# Fitting an antibody to a charged and nonpolar surface

How does a binder cover nonpolar side chains while accommodating the arginines beside them? Nonpolar groups favor close packing away from water, whereas charged groups need water or a polar partner. This site on a helix-turn-helix domain-containing protein presents both, along with a loop whose backbone offers hydrogen bonds. The binder is an antibody Fv. Every structure and outcome here is a computed prediction, with no experimental measurement behind it.

Target sequence: MVANMTPTETPAPPTEGTVTEASNAFDIPKRSLHRAIERGMIPARKIGPLFVVDMEAARLYGEVFKARRALDAYTGRAGGDE

Starting design: VH: QVQLVQSGAEVKKPGASVKVSCKASGYTFTHFYINWMRQAPGQGLEWMGRINPQNGETTYADKFQGRVTFTLDTSISTAYMELSRLRSDDTAVYYCARPDIAVINALPYWGQGTLVTVSS VL: DVVMTQSPLSLPVTLGQPASISCRSSQSLVSNDGFRLLHWYLQKPGQSPQLLIYLGNHRASGVPDRFSGSGSGTDFTLKISRVEAEDVGVYYCMQDYQDPETFGQGTKLEIK

The two are predicted to dock like this:
């Protein structure tokens, strides 16, 4: 990888985004994000008809969401079926 | 360390109101909703509703609609539950609780509870 | 409202023996994402409820591995493989699939 002598700058991620933007950025179903907002796990505010969410909170939620789903897929039958 | 510390026990007469406080510490108060539950002596738990500390929006269980009010003082990271027109069957321990991202759903953090006794 | 029905309501157990608590819901608690929106709490004498199991089978932080949750749909089970004296208290299942959030009646576990 000697060819990477000048790194390409990546724009700073936005601190806020819509539910659609968070869903796309972190691969989280929009319904899951809406449920998290309704239960008060992700800070959000309403601008007109849209929810705008804290993107770092959505990112962390997405990591936990995916980890729990992956664990269920790997071991979920052992925990859930027994 | 997340803590929810509630106000002390209260004794009230029927027809009065009670206001229970829940002071939060160890996190950014506006980042998580506050839920309220109660538990009559020797009985199970009952959800009363929740409040969004970011904007004050409330959801009340239908059973309590019209008698319960949730409020906030964000300057001291405190949520309040006020129950009006008290009856003897409102005697219960009242709890506040908070969700967490780590558990997706559920309420991992609870206050210590506030006993409210309604007697003539 | 989603009705949560626990059995048994009273559970005397000999120290070191297994225990099993059933919780049934009046409707499925499985989200579109496949999560079981059913949680278990323990309320030890004189204490606030503490979360034991979330999403049907995930142990909360600090909960010993002798506790396990299973089930799906409308039928859920909490198991304790070997009951210890510190496990005494009242166990509640709770759903947050829809408002109002609702709890089972509780199962009082005690050492006989």
């Amino acid at each position: 990888m000697v060819a990477n002598m000048t790194p390409t700058e990546t724009p700073a991620p936005p601190t806020e985004g819509t539910v659609t933007e968070a869903s796309n950025a972190f691969d989280i179903p929009k319904r899951s994000l809406h449920r998290a907002i309704e239960r008060g796990m992700i800070p959000a505010r309403k601008i007109g008809p849209l929810f705008v969410v804290d993107m770092e909170a959505a990112r962390l939620y997405g990591e936990v969401f995916k980890a729990r789903r992956a664990l269920d897929a790997y071991t979920g039958r052992a925990g859930g079926d027994e | 360390q997340v803590q929810l510390v509630q106000s002390g026990a209260e004794v009230k007469k029927p027809g009065a109101s009670v206001k229970v406080s829940c002071k939060a510490s160890g996190y950014t108060f506006t980042h998580f909703y506050i839920n309220w539950m109660r538990q009559a002596p020797g009985q199970g738990l009952e959800w009363m509703g929740r409040i969004n500390p970011q904007n004050g929006e409330t959801t009340y269980a239908d059973k309590f609609q019209g008698r319960v009010t949730f409020t906030l003082d964000t300057s001291i990271s405190t949520a309040y539950m006020e129950l009006s027109r008290l009856r003897s069957d409102d005697t219960a321990v009242y709890y506040c609780a908070r969700p967490d991202i780590a558990v997706i759903n559920a309420l991992p953090y609870w206050g210590q509870g506030t006993l409210v006794t309604v007697s003539s | 409202d989603v009705v949560m029905t626990q059995s048994p309501l009273s559970l005397p157990v000999t120290l070191g023996q297994p225990a099993s608590i059933s919780c049934r819901s009046s409707q499925s608690l499985v989200s579109n994402d496949g999560f079981r929106l059913l949680h278990w709490y323990l309320q030890k004498p004189g204490q606030s409820p503490q979360l034991l199991i979330y999403l049907g089978n995930h142990r909360a932080s600090g909960v010993p591995d002798r506790f396990s949750g299973s089930g799906s749909g409308t039928d859920f089970t909490l198991k304790i493989s070997r009951v210890e004296a510190e496990d005494v208290g009242v166990y509640y299942c709770m759903q947050d699939y829809q408002d109002p959030e609702t709890f089972g009646q509780g199962t009082k576990l005690e050492i006989k």

Numbering runs sequentially along each chain, without an antibody numbering scheme. Each variant is made from, and compared with, the template, meaning the best design so far.

## Aromatic side chains in CDR-L1 and CDR-H1

What happens when light-chain F35E puts a carboxylate in place of a ring in CDR-L1?

Prediction: binding is expected to be far weaker, so the starting design remains the template. Light-chain F35 rests against target F65, R68 and R69, while the variant cannot be placed on the target with confidence. Two arginines might seem to invite an acid, but their flat ends and hydrocarbon stems also suit an aromatic ring. Glutamate probably cannot replace that packing.

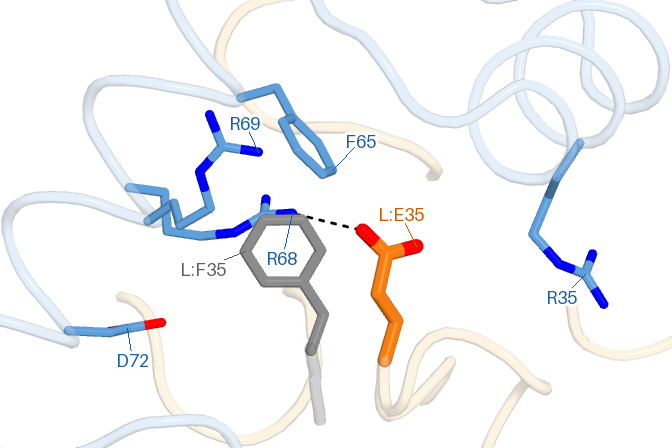
Light-chain F35E near target F65, R68 and R69, with the old side chain gray, the new one orange and target residues blue. Throughout, dashed lines are the polar contacts of just the one model drawn; the text goes by what most predictions agree on, which may be fewer bonds.

How does a larger ring fare in CDR-H1, with heavy-chain F32W?

Prediction: this mutation is predicted to weaken binding greatly and is dropped. Heavy-chain F32 lies against M41 in the target's loop. The tryptophan variant has no reliable modelled arrangement, so crowding by the larger ring is only a plausible explanation.

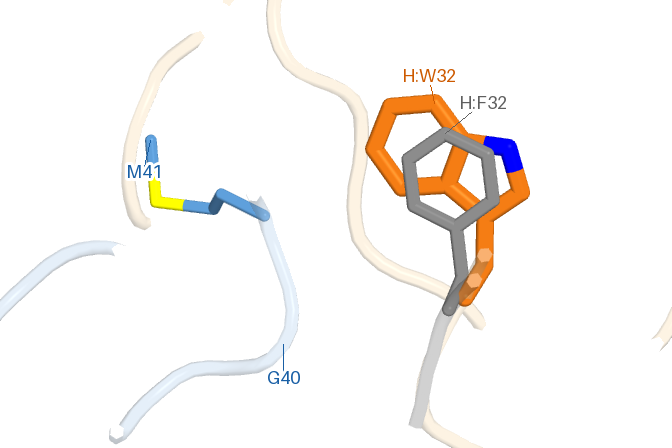
Heavy-chain F32W beside target G40 and M41.

What about heavy-chain Y33F in CDR-H1 together with heavy-chain R50W in CDR-H2?

Prediction: the pair is far inferior by the score, and neither mutation is kept. Heavy-chain Y33 hydrogen-bonds to the backbone of target I37 and G40 and packs against target R39 and G40. Heavy-chain R50 bonds to the backbone of target E38. How the variant would sit is uncertain. The missing hydroxyl, the bulky tryptophan or both could be responsible.

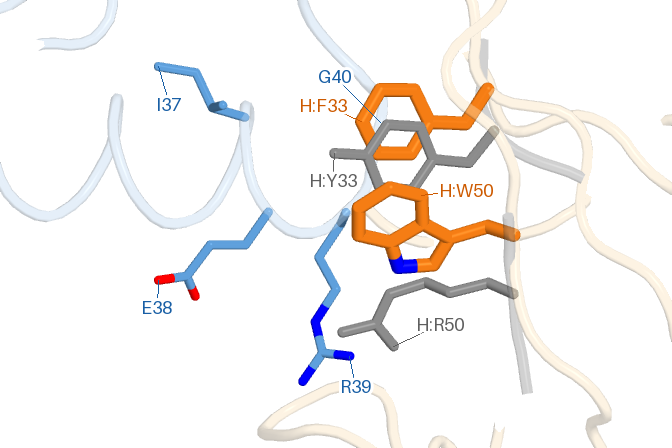
Heavy-chain Y33F and R50W with target I37, E38, R39 and G40.

## CDR-H3 against the target helix

Does moving a side-chain branch matter, as in heavy-chain I104L?

Prediction: the variant is predicted to bind more tightly and becomes the template. Isoleucine meets Y61, V64 and F65 on a nonpolar face of a target helix. Leucine keeps those contacts and also reaches target R68. Because the two residues are isomers, the gain probably reflects a better match of shape.

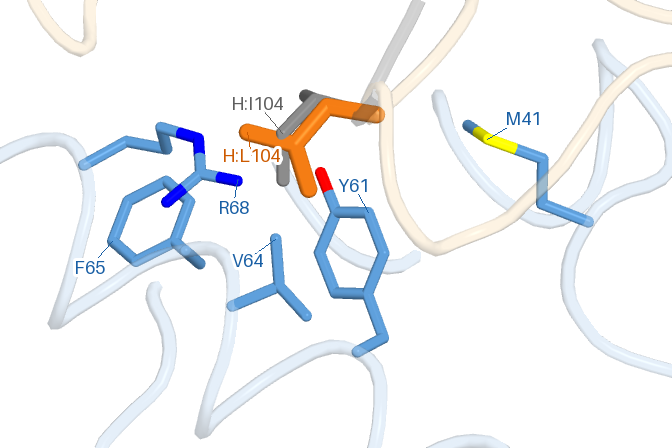
Heavy-chain I104L among target M41, Y61, V64, F65 and R68.

## The light-chain loops

What follows from combining light-chain N32S in CDR-L1 with light-chain Y97L in CDR-L3?

Prediction: computed affinity is about the same, and the template stands. Serine preserves the backbone hydrogen bond with target R31 and trades packing there for another hydrogen bond. Leucine preserves tyrosine's backbone bonds with target R35 and R39, and light-chain D33 gains one with target R69. Contacts made through the main chain can survive a change of side chain, which may explain the tolerance.

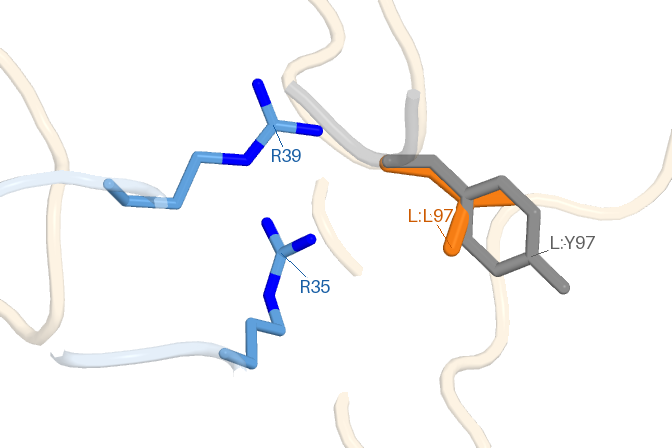
Light-chain Y97L with target R35 and R39.

And if light-chain S31Y enlarges a CDR-L1 side chain while light-chain N57S shortens one in CDR-L2?

Prediction: this variant is expected to be a stronger binder, and both mutations join the template. Light-chain S31 has no steady target contact, whereas tyrosine lies against target R35. Light-chain N57 only grazes target D72 and R77, and serine grazes D72 alone. Elsewhere, light-chain D33 gains a backbone bond with target R69, and heavy-chain I101 loses its packing against target V64. The new ring contact is an attractive explanation, but neither mutation is tested alone.

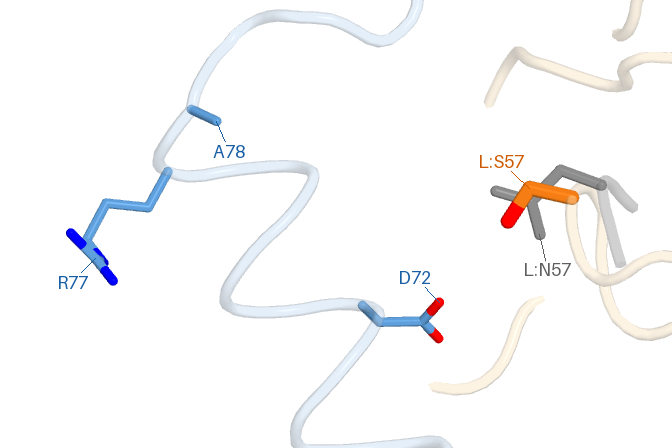
Light-chain N57S near target D72, R77 and A78.

## Around target R39 and M41

What is the effect of heavy-chain Y33L in CDR-H1 plus light-chain D99A in CDR-L3?

Prediction: modelled affinity decreases sharply, so the pair is set aside. Leucine still touches target R39 and G40, but loses tyrosine's packing against target E38 and its bonds to the backbone of target I37 and G40. Alanine gives up the salt bridge to target R39.

Other contacts go too: heavy-chain R50 with target E38, heavy-chain I101 with target A57, and light-chain D96 with target R35. A polar network appears to loosen, although the cost cannot be divided between the two mutations.

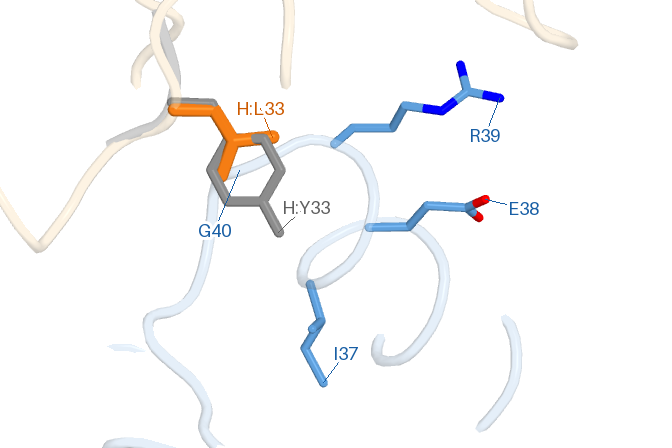
Heavy-chain Y33L with target I37, E38, R39 and G40.

Suppose heavy-chain N105G removes a CDR-H3 side chain altogether. What then?

Prediction: the mutation is predicted to strengthen binding and is carried forward. In the template, asparagine hydrogen-bonds to target R35 and packs against target M41, while glycine merely brushes M41.

The surroundings shift as well. Heavy-chain I101 regains target V64, light-chain Y31 bonds to the backbone of target R31, and light-chain S57 gains a backbone bond with target R77. Against that, heavy-chain P99 loses target M41 and heavy-chain I101 loses target A57. Glycine's small size and flexibility may let both chains settle more favorably, so a residue's own contacts can be a poor guide to its value.

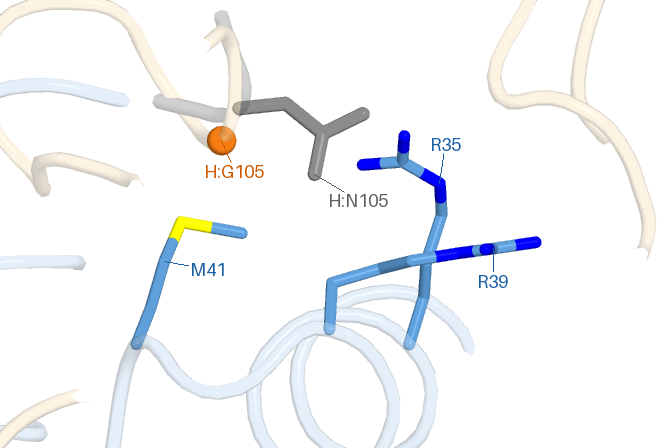
Heavy-chain N105G near target R35, R39 and M41.

## The target loop around G79 and the helical face

What does exchanging a charge for a ring do in CDR-L1, with light-chain R36Y?

Prediction: expected binding hardly changes, and arginine stays. Either residue lies against target G79. Heavy-chain Q54 gains a bond to the backbone of target A44, while target R68 gains a hydrogen bond with light-chain H58 and loses packing with light-chain Y54. These exchanges seem to balance.

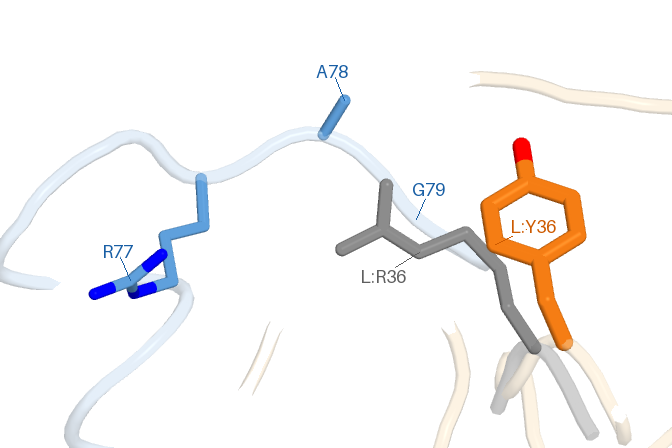
Light-chain R36Y beside target R77, A78 and G79.

Back in CDR-H3, how does heavy-chain L104Y compare with the template?

Prediction: it is predicted to bind much more weakly, so leucine remains. Tyrosine keeps packing with target Y61 and F65 and adds hydrogen bonds to target S32 and Y61, but loses target V64 and R68. Light-chain Y31 and D33 also lose their hydrogen bonds to target R31 and S32, respectively. Taken with isoleucine and leucine, this suggests a space that suits a particular aliphatic shape, where new hydrogen bonds do not repay disturbed packing.

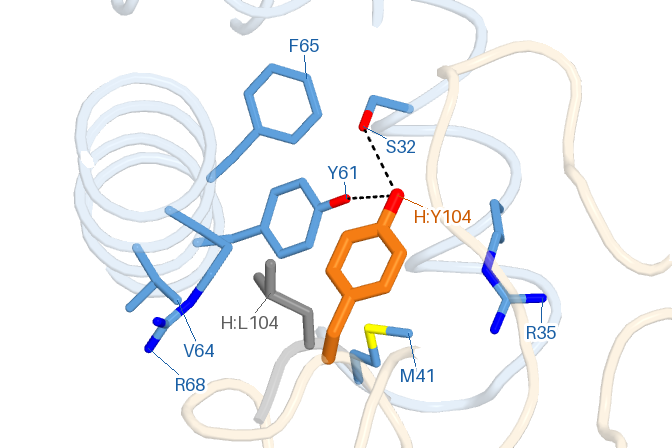
Heavy-chain L104Y among target S32, Y61, V64, F65 and R68.

What if light-chain R36Q puts a neutral amide in CDR-L1?

Prediction: the variant is about level by the score and is not adopted. Arginine's contact with target G79 disappears, and glutamine only skims target R77. Since tyrosine is tolerated too, neither the charge nor that contact seems to contribute much.

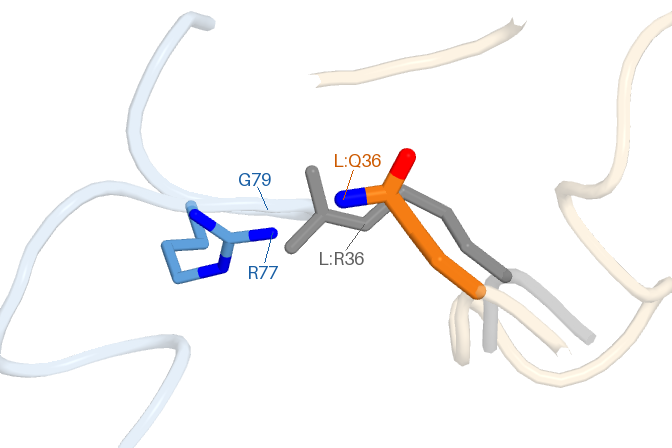
Light-chain R36Q near target R77 and G79.

## CDR-L3 beside target R39

How does the design respond when light-chain Y97N replaces a ring with a small amide?

Prediction: modelled affinity holds roughly steady, and the template is unchanged. In this template, light-chain Y97 makes only glancing contact with target R39, as does asparagine. At target R35, a backbone bond from heavy-chain L104 appears and one from light-chain D96 disappears. As the earlier variant containing leucine also suggests, this ring appears dispensable.

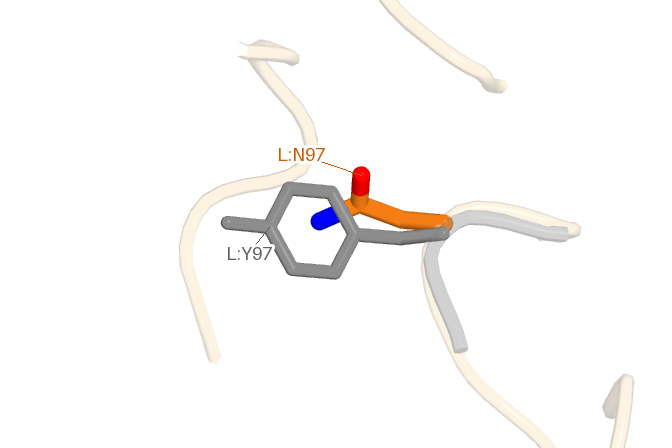
Light-chain Y97N, with no target residue close enough to be drawn.

What happens when light-chain E101L turns an acid into a hydrocarbon?

Prediction: binding is expected to be much the same, so glutamate is retained. Its salt bridge to target R39 gives way to a marginal leucine contact, and light-chain D96 loses its backbone bond with target R35. The contacts do not explain why these losses cost so little. Perhaps light-chain D99, which also pairs with target R39, suffices.

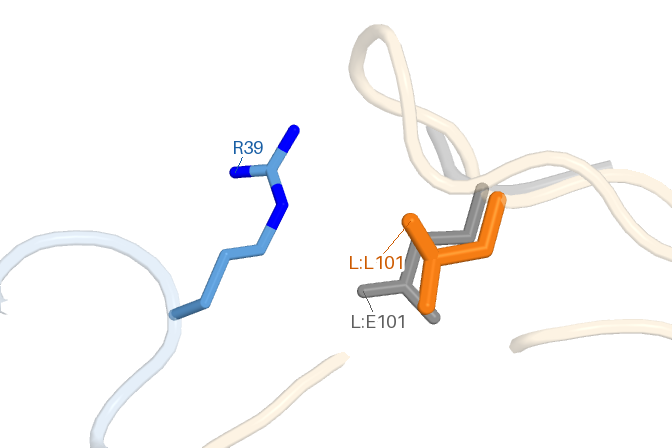
Light-chain E101L beside target R39.

## CDR-L1 and CDR-H2

What does adding a small side chain do in CDR-L1, with light-chain G34S?

Prediction: the variant is expected to be a far weaker binder, and glycine stays. Light-chain G34 scarcely reaches target G79, and the serine variant yields no trustworthy placement, so contacts offer no explanation. The loop may need a backbone shape or tight clearance that glycine allows, positioning light-chain D33 and F35 on either side.

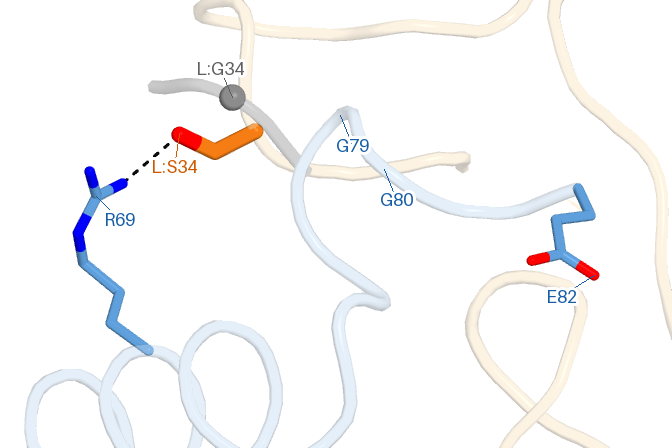
Light-chain G34S with target R69, G79, G80 and E82.

How does heavy-chain R50Y fare in CDR-H2?

Prediction: computed binding is essentially unchanged, and the template keeps arginine. Tyrosine preserves the bond to the backbone of target E38 and removes a positive charge near target R39. Heavy-chain Q54 gains a bond to the backbone of target A44, while light-chain S57 and D96 lose backbone bonds with target R77 and R39, respectively. Those losses may offset any relief of repulsion. A ring is therefore tolerated here, though that does not settle tryptophan's part in the earlier pair.

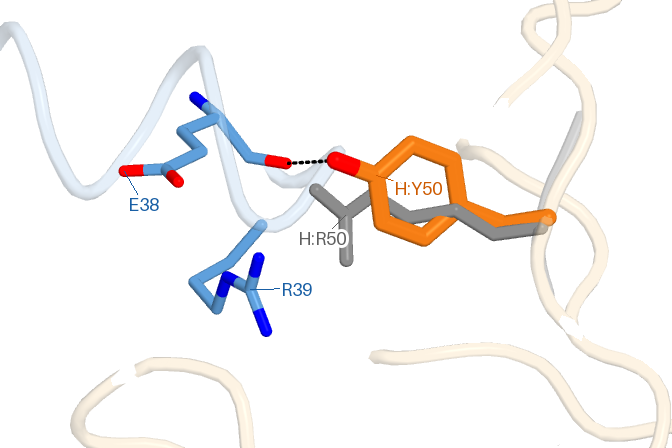
Heavy-chain R50Y near target E38 and R39.

## The whole interface

The best design of the series carries heavy-chain I104L and N105G with light-chain S31Y and N57S. It is predicted to bind far more tightly than the starting design, and its interface is modelled with confidence.

Final design: VH: QVQLVQSGAEVKKPGASVKVSCKASGYTFTHFYINWMRQAPGQGLEWMGRINPQNGETTYADKFQGRVTFTLDTSISTAYMELSRLRSDDTAVYYCARPDIAVLGALPYWGQGTLVTVSS VL: DVVMTQSPLSLPVTLGQPASISCRSSQSLVYNDGFRLLHWYLQKPGQSPQLLIYLGSHRASGVPDRFSGSGSGTDFTLKISRVEAEDVGVYYCMQDYQDPETFGQGTKLEIK

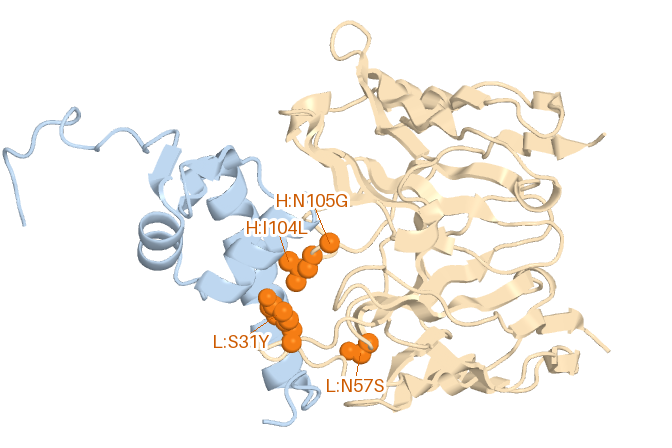
The whole final complex, with the target pale blue, the binder pale orange and side chains that differ from the start as orange spheres.

What, then, does this target want? The predictions favor closely fitted nonpolar side chains over target M41, Y61, V64 and F65. These come from phenylalanine at heavy-chain 32 and light-chain 35, leucine at heavy-chain 104, and heavy-chain I101, which no variant tests. They also favor glycine at heavy-chain 105 and light-chain 34, and light-chain Y31 and S57 as a pair.

Around target I37 to G40, the predictions favor keeping the hydrogen bonds of heavy-chain Y33 and the salt bridge of light-chain D99, although that evidence comes only from paired mutations. Heavy-chain 50 accepts arginine or tyrosine, both able to bond to the target backbone, and light-chain 36, 97 and 101 tolerate the replacements tried.

The changes to avoid, by these predictions, are an acid at light-chain 35, bulkier aromatic residues at heavy-chain 32 or 104, and even a side chain as small as serine at light-chain 34.